# Side-chain swaps in a minibinder against FAM136A

Target, protein FAM136A: MAEAHQARVLKTIEDMVQSLERYHIRKMQGLMFKCSAECCERSVDSMSQVHNCIERCHTPLAQAQGLVTNELEKFQDRLTRCTMHCNDKARDLLDSGAKEPAVRALMENCVGSCVDDHVNLIPSMTHRLKENLNSIPQ

Starting binder, 70 residues: MDEESPAALKEIFAMPWVGVNMEYDALDAGEPYDPDETRRKVEELMARAKLVLDAFLAALFGVPDYNAPN

The site is a long helical surface where nonpolar target residues such as Ile13, Leu72 and Met107 lie among polar and charged ones. The binder faces it with two helices and their adjoining loops. All structures and binding effects here are computed, not measured. Each mutant carries swaps in the binder and is compared with the baseline, the best design so far.

## 1. K10V/M15F/F61P

In helix 1, binder Lys10 and Met15 touch target Leu10 and Gln76, respectively. In helix 2, Phe61 meets target Glu21, Ile25 and Val68. Would these swaps make the binder better?

Result: Probably not; it looks far worse. Val10 and Phe15 keep the same partners, but Pro61 hardly reaches the target. Proline may cost both packing and helix stability, though its effect is not isolated.

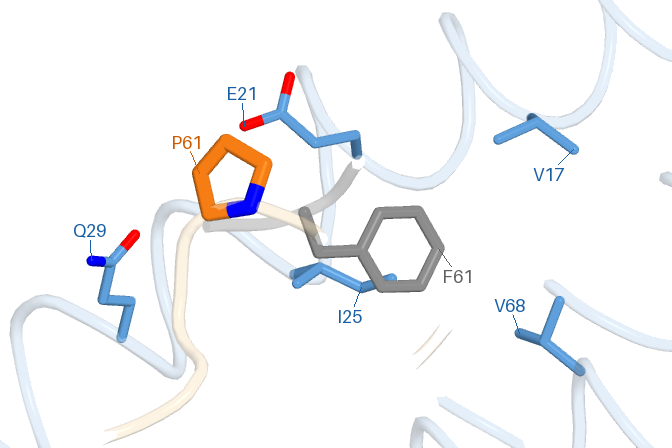
F61P, with the old side chain gray, the new one orange, and target residues including Glu21, Ile25 and Val68 blue. Each close-up shows one of several predicted models, with close polar atoms joined by dashes; the description keeps to bonds found in a majority of the models.

## 2. M15L/K50S/F61R

Binder Met15 and Phe61 change along with helix 2's Lys50, which forms a salt bridge with target Glu73. Does this render the binder less effective?

Result: Yes, it is predicted to be less effective. Ser50 loses the bridge, and Arg61 turns toward target Leu61 and Gln65. Lost charge pairing and lost aromatic packing could both contribute.

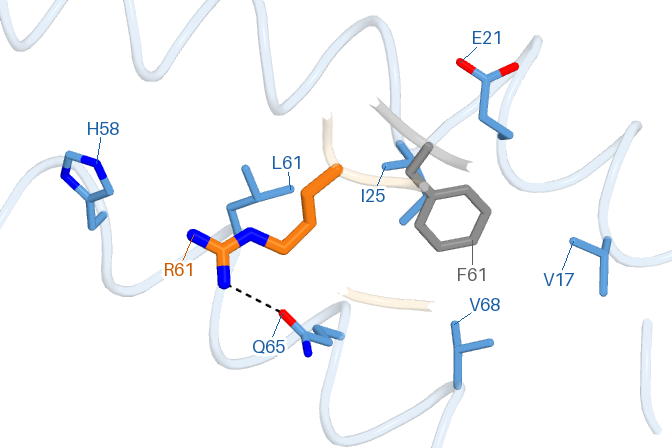
F61R with target Ile25, Leu61, Gln65 and Val68.

## 3. D54N

Binder Asp54, in helix 2, hydrogen-bonds to target Gln65 and Thr69. What affinity change is expected with asparagine?

Result: None to speak of. Asn54 preserves those bonds, suggesting that the negative charge is dispensable.

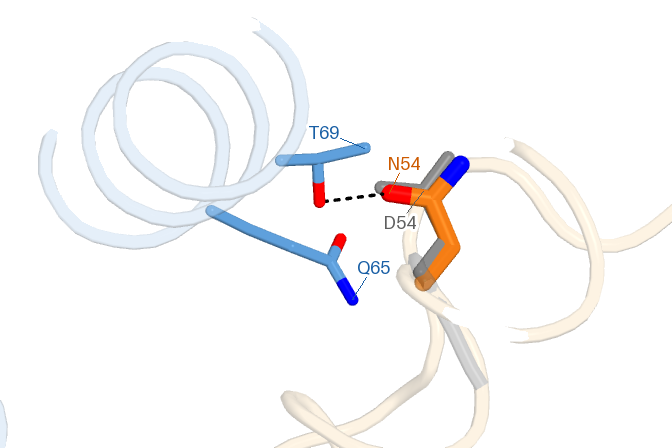
D54N with target Gln65 and Thr69.

## 4. D54Q

Would the longer glutamine, in the same spot beside target Gln65 and Thr69, make the binder better?

Result: Probably not; it looks unchanged. Gln54 only grazes the target, so the original hydrogen bonds also seem to matter little.

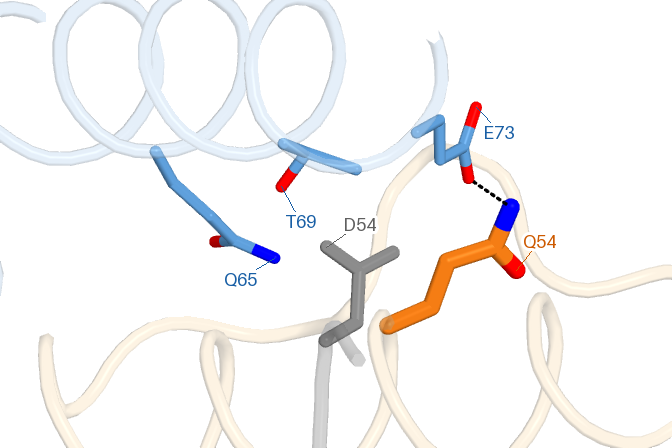
D54Q with target Gln65, Thr69 and Glu73.

## 5. L27V/D28Y/L53H

In helix 1, binder Leu27 lies against target Leu94 and Val103, while binder Asp28 pairs with target Arg104. Helix 2's Leu53 touches target Leu72 and Glu73. Do these swaps make the binder less effective?

Result: Yes, far less effective in the prediction. The mutant cannot be placed reliably on the target, so no contacts explain the drop. A polar histidine facing target Leu72 is one possible cause.

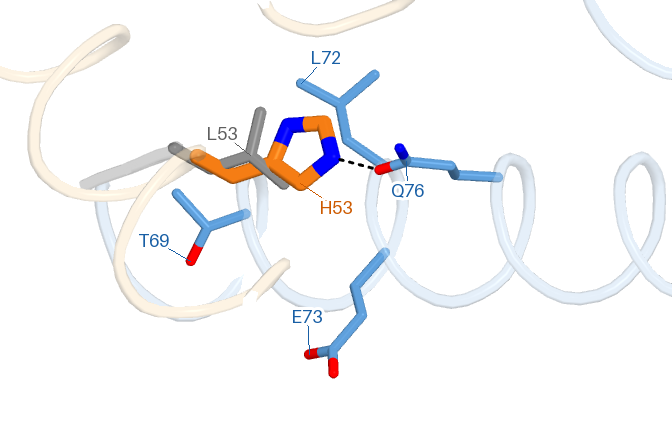
L53H with target Thr69, Leu72, Glu73 and Gln76.

## 6. P16Y/L53F/Y66H

Binder Pro16, in helix 1, rests on target Leu79 and Thr80, and binder Leu53 on target Leu72. Tyr66, in the binder's tail, hydrogen-bonds to target His58. What is this mutant's expected affinity change?

Result: A large decrease. Tyr16 trades the proline's contacts for target Gln76, His66 finds no lasting partner, and Phe53 keeps the leucine's neighbors. Positions 16 and 66 are thus the likelier causes.

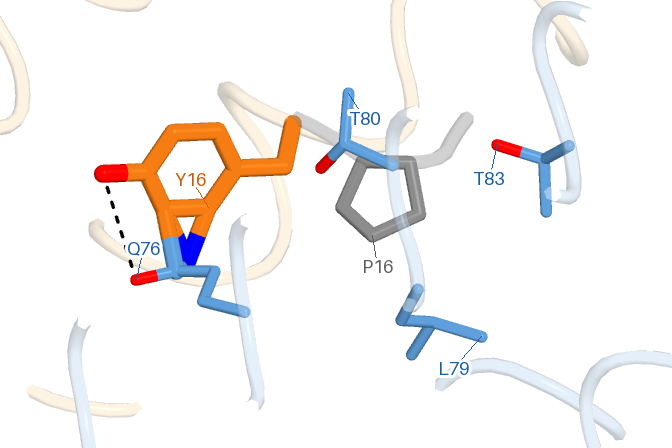
P16Y with target Gln76, Leu79, Thr80 and Thr83.

## 7. I12Q

Binder Ile12, in helix 1, leans against target Gln76. Would glutamine improve the design?

Result: Probably not; it looks worse. Gln12 loses that contact and the binder shifts on the target. A nonpolar side chain here may help seat the helix.

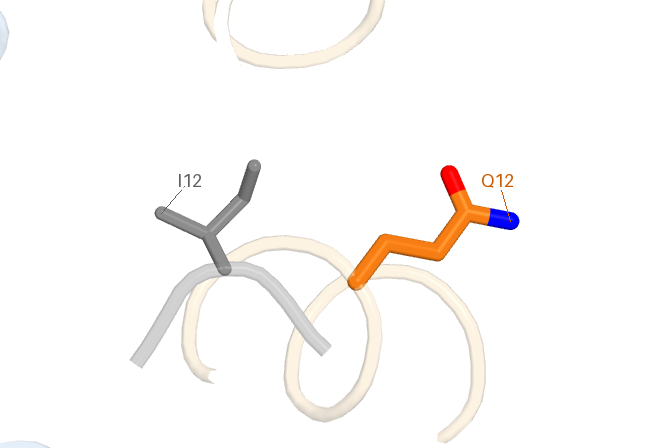
I12Q, with the old binder laid onto the new pose.

## 8. A14D

Binder Ala14, in helix 1, only brushes target Gln6. Does aspartate render the binder less effective?

Result: No; it is predicted to be about equally effective. Asp14 stays just as peripheral, which probably lets water accommodate its charge.

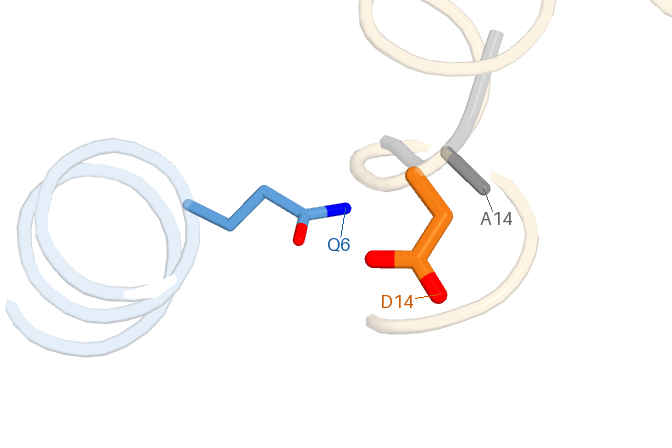
A14D with target Gln6.

## 9. M15P

Binder Met15 touches target Gln76 from helix 1. What affinity change is expected with proline?

Result: A large increase, and this mutant becomes the baseline. Pro15 itself makes little contact, but binder Trp17 gains target Val9, and hydrogen bonds appear from binder Ile12 and Glu23 to target Gln76 and Asn87, respectively. Proline restricts the backbone and, beside binder Pro16, may favor a shape that suits the site.

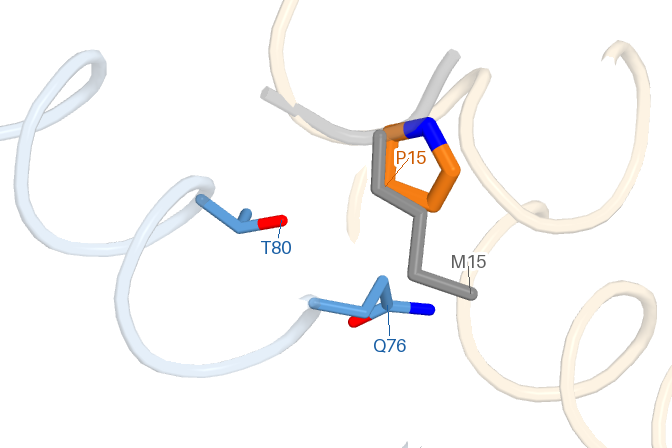
M15P with target Gln76 and Thr80.

## 10. P6R

Binder Pro6, early in helix 1, scarcely reaches target Glu14. Would arginine make the binder better?

Result: Probably not; it looks unchanged, and the baseline stays. Arg6 forms a salt bridge with target Glu14, but exposed charge pairs often add little, and hydrogen bonds lost elsewhere may offset it.

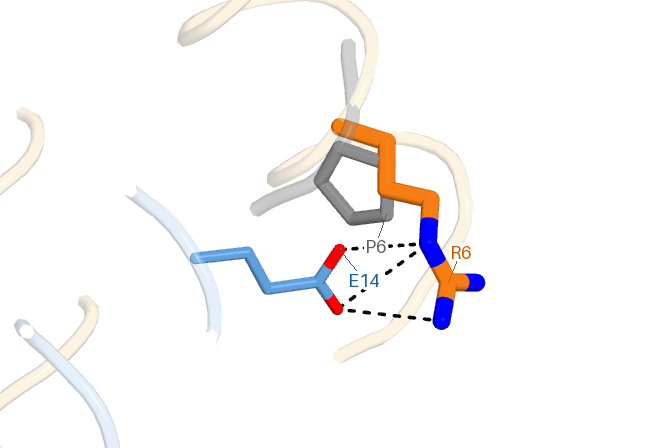
P6R with target Glu14.

## 11. P6R/E23M/V63L

Binder Glu23, in helix 1, hydrogen-bonds to target Asn87 and touches target Met107. Val63, in the binder's tail, meets target Leu61. Does swapping both, along with Pro6, make the binder less effective?

Result: No, it is predicted to be more effective, and all three swaps join the baseline. Met23 lies across target Asn87, Ala90, Leu94 and Met107. Leu63 adds target Ala62 and Gln65, while Arg6 pairs with target Glu14. Since P6R alone changes little, broader nonpolar packing is a plausible reason.

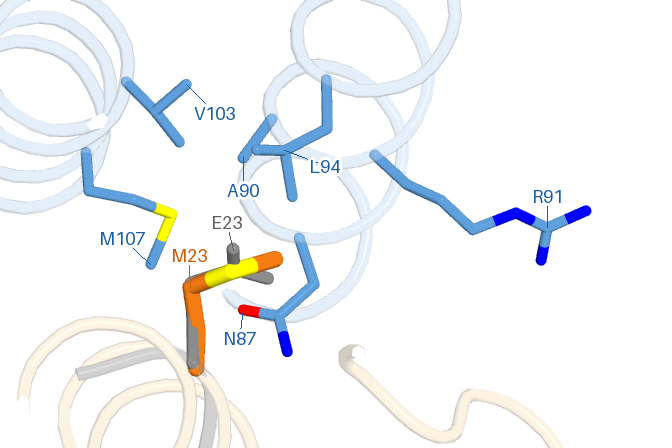
E23M with target Asn87, Ala90, Leu94 and Met107.

## 12. Y24L/M46K/D54Q

Binder Tyr24, in helix 1, touches target Met1, Arg104 and Met107. In helix 2, Met46 meets target Gln76, Asp77 and Thr80, while binder Asp54 now makes little contact. What is the expected affinity change?

Result: Essentially none. Leu24 retains only target Arg104, and Lys46 forms a salt bridge with target Asp77. The lost packing may be minor or compensated.

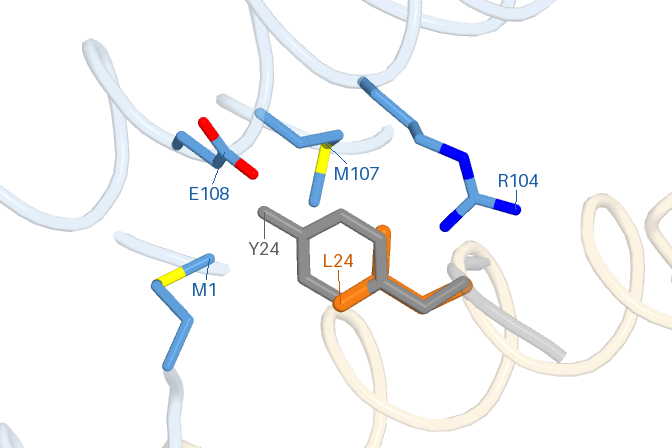
Y24L with target Met1, Arg104, Met107 and Glu108.

## 13. L9V/L27F/L63G

Binder Leu9, in helix 1, touches target Ile13 and Glu14. Binder Leu27 meets target Glu100, Val103 and Arg104, and the tail's Leu63 sits by target Leu61. Would these swaps make the binder better?

Result: Probably not; it looks about the same. Val9 keeps target Ile13, Phe27 adds target Leu94, and Gly63 disengages. Gains and losses may cancel, or each may be small.

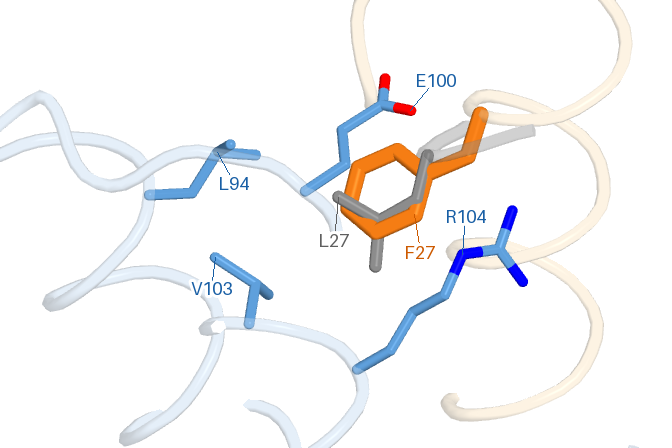
L27F with target Leu94, Glu100, Val103 and Arg104.

## 14. L9Y/I12Y/D28W

Aromatic rings replace binder Leu9, beside target Ile13; binder Ile12, beside target Gln76; and binder Asp28, paired with target Arg104. Is the binder less effective?

Result: Yes, weaker binding is predicted. Tyr12 keeps a backbone hydrogen bond, but Tyr9 loses target Ile13, and the salt bridges from binder positions 6 and 28 disappear. The bulky rings may fit poorly, though no single swap can be blamed.

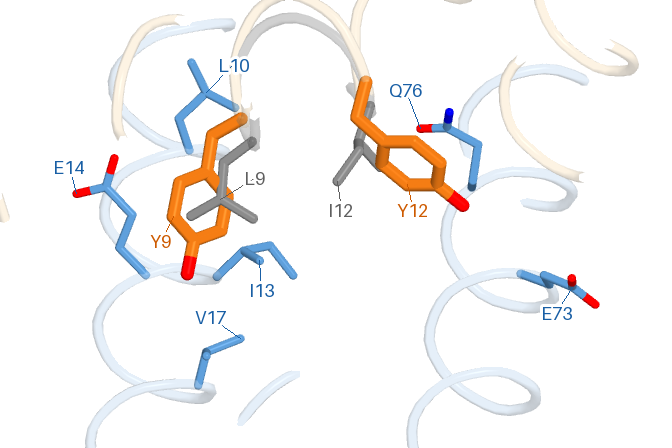
L9Y/I12Y with target Leu10, Ile13, Glu14 and Gln76.

## 15. G19N

Binder Gly19, in helix 1, makes a backbone hydrogen bond to target Asn87. What affinity change is expected with asparagine?

Result: None to speak of. Asn19 adds hydrogen bonds to target Thr83 and Asn87, but these may only repay the cost of taking polar groups out of water.

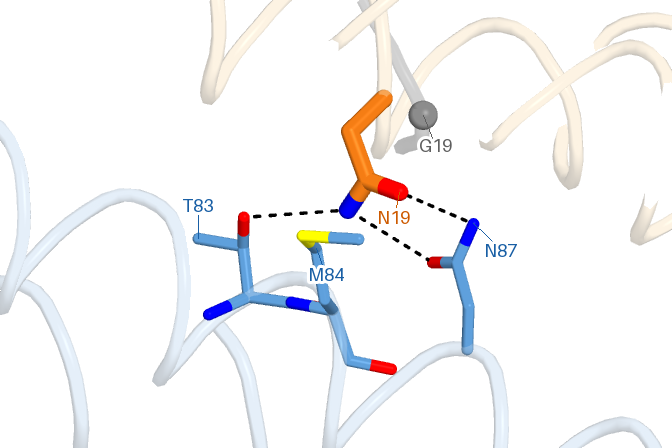
G19N with target Thr83, Met84 and Asn87.

## 16. M46K

Binder Met46 lies against target Gln76, Asp77 and Thr80. Would lysine alone improve the design?

Result: Probably not; it looks unchanged. Lys46 exchanges that packing for a salt bridge with target Asp77, apparently an even trade.

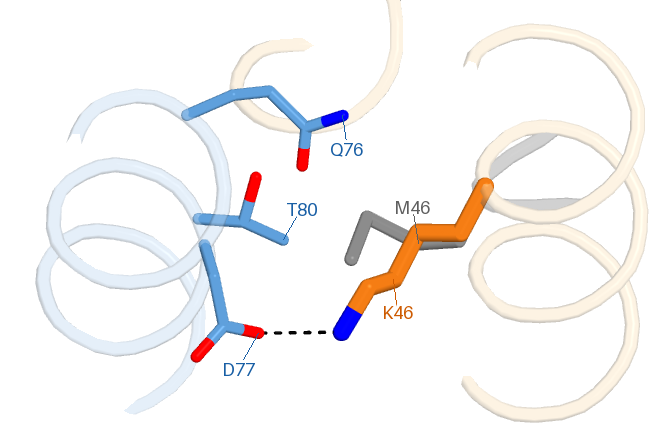
M46K with target Gln76, Asp77 and Thr80.

## 17. L9K/F13P/F61I

Binder Leu9 and Phe13, in helix 1, share target Ile13, and the ring also meets target Leu10, Phe75 and Gln76. Binder Phe61 sits among target Ile25, Leu61 and Val68. Do these swaps render the binder less effective?

Result: Yes, according to the prediction. Lys9 and Pro13 leave their patch for the vicinity of target Gln6, while Ile61 touches target Val17, Glu21 and Ile25. Lost nonpolar packing and a helix strained by proline are both plausible causes.

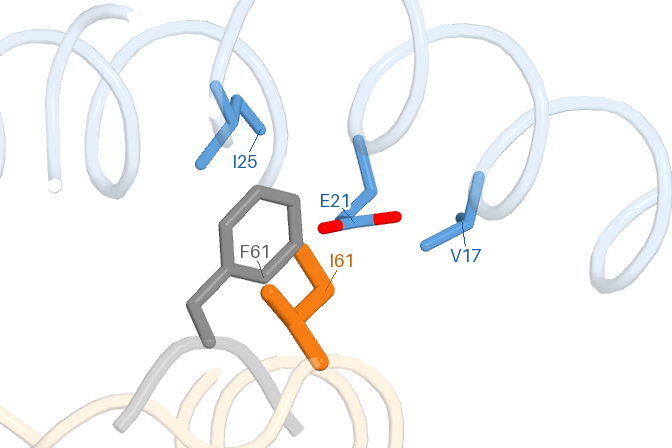
F61I with target Val17, Glu21 and Ile25, the old binder laid onto the new pose.

## 18. G19S

Binder Gly19 bonds to target Asn87 through its backbone. What is the expected affinity change with serine?

Result: Next to none. Ser19 adds a hydrogen bond to target Asn87 and touches target Met84. As with asparagine, extra polar contacts here seem to bring no net gain.

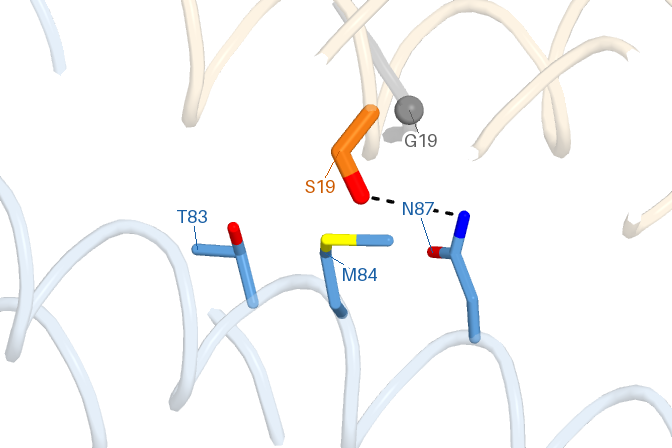
G19S with target Thr83, Met84 and Asn87.

## What does this target want from a binder?

The best design is mutant 11, which carries P6R/M15P/E23M/V63L and is predicted to bind far better than the start.

Final sequence: MDEESRAALKEIFAPPWVGVNMMYDALDAGEPYDPDETRRKVEELMARAKLVLDAFLAALFGLPDYNAPN

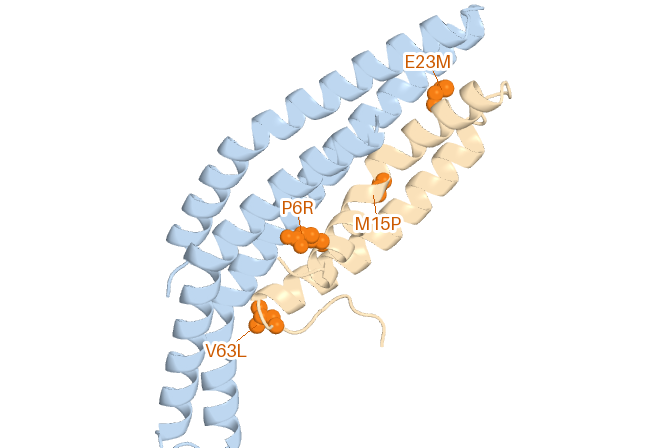
The final complex, with the target pale blue, the binder pale orange, and side chains that differ from the start as orange spheres.

The predictions favor proline at binder position 15, the only swap that helps when tested alone, probably through backbone shape. They also favor the combination of Arg6, Met23 and Leu63. Within it, methionine against target Ala90, Leu94 and Met107 is a likely contributor, though it is never isolated.

Nonpolar side chains appear to carry the interface. On binder helix 1, these include the rings of Phe13, Pro16 and Trp17, together with Val20, Met23 and Leu27, and isoleucine is preferred to glutamine at position 12. On helix 2, Leu53 and Leu57 cover target Leu72, while binder Phe61 reaches target Ile25 and Val68. Every mutant that replaces binder Phe13, Pro16, Leu53 or Phe61 fares worse, as do those removing the salt bridges of Asp28 or Lys50. Such swaps look best avoided, although they are tested only in combinations.

The predictions are largely indifferent to the polar swaps tried singly at binder positions 6, 14, 19, 46 and 54. They favor preserving backbone fit and nonpolar coverage over simply adding hydrogen bonds or charge pairs.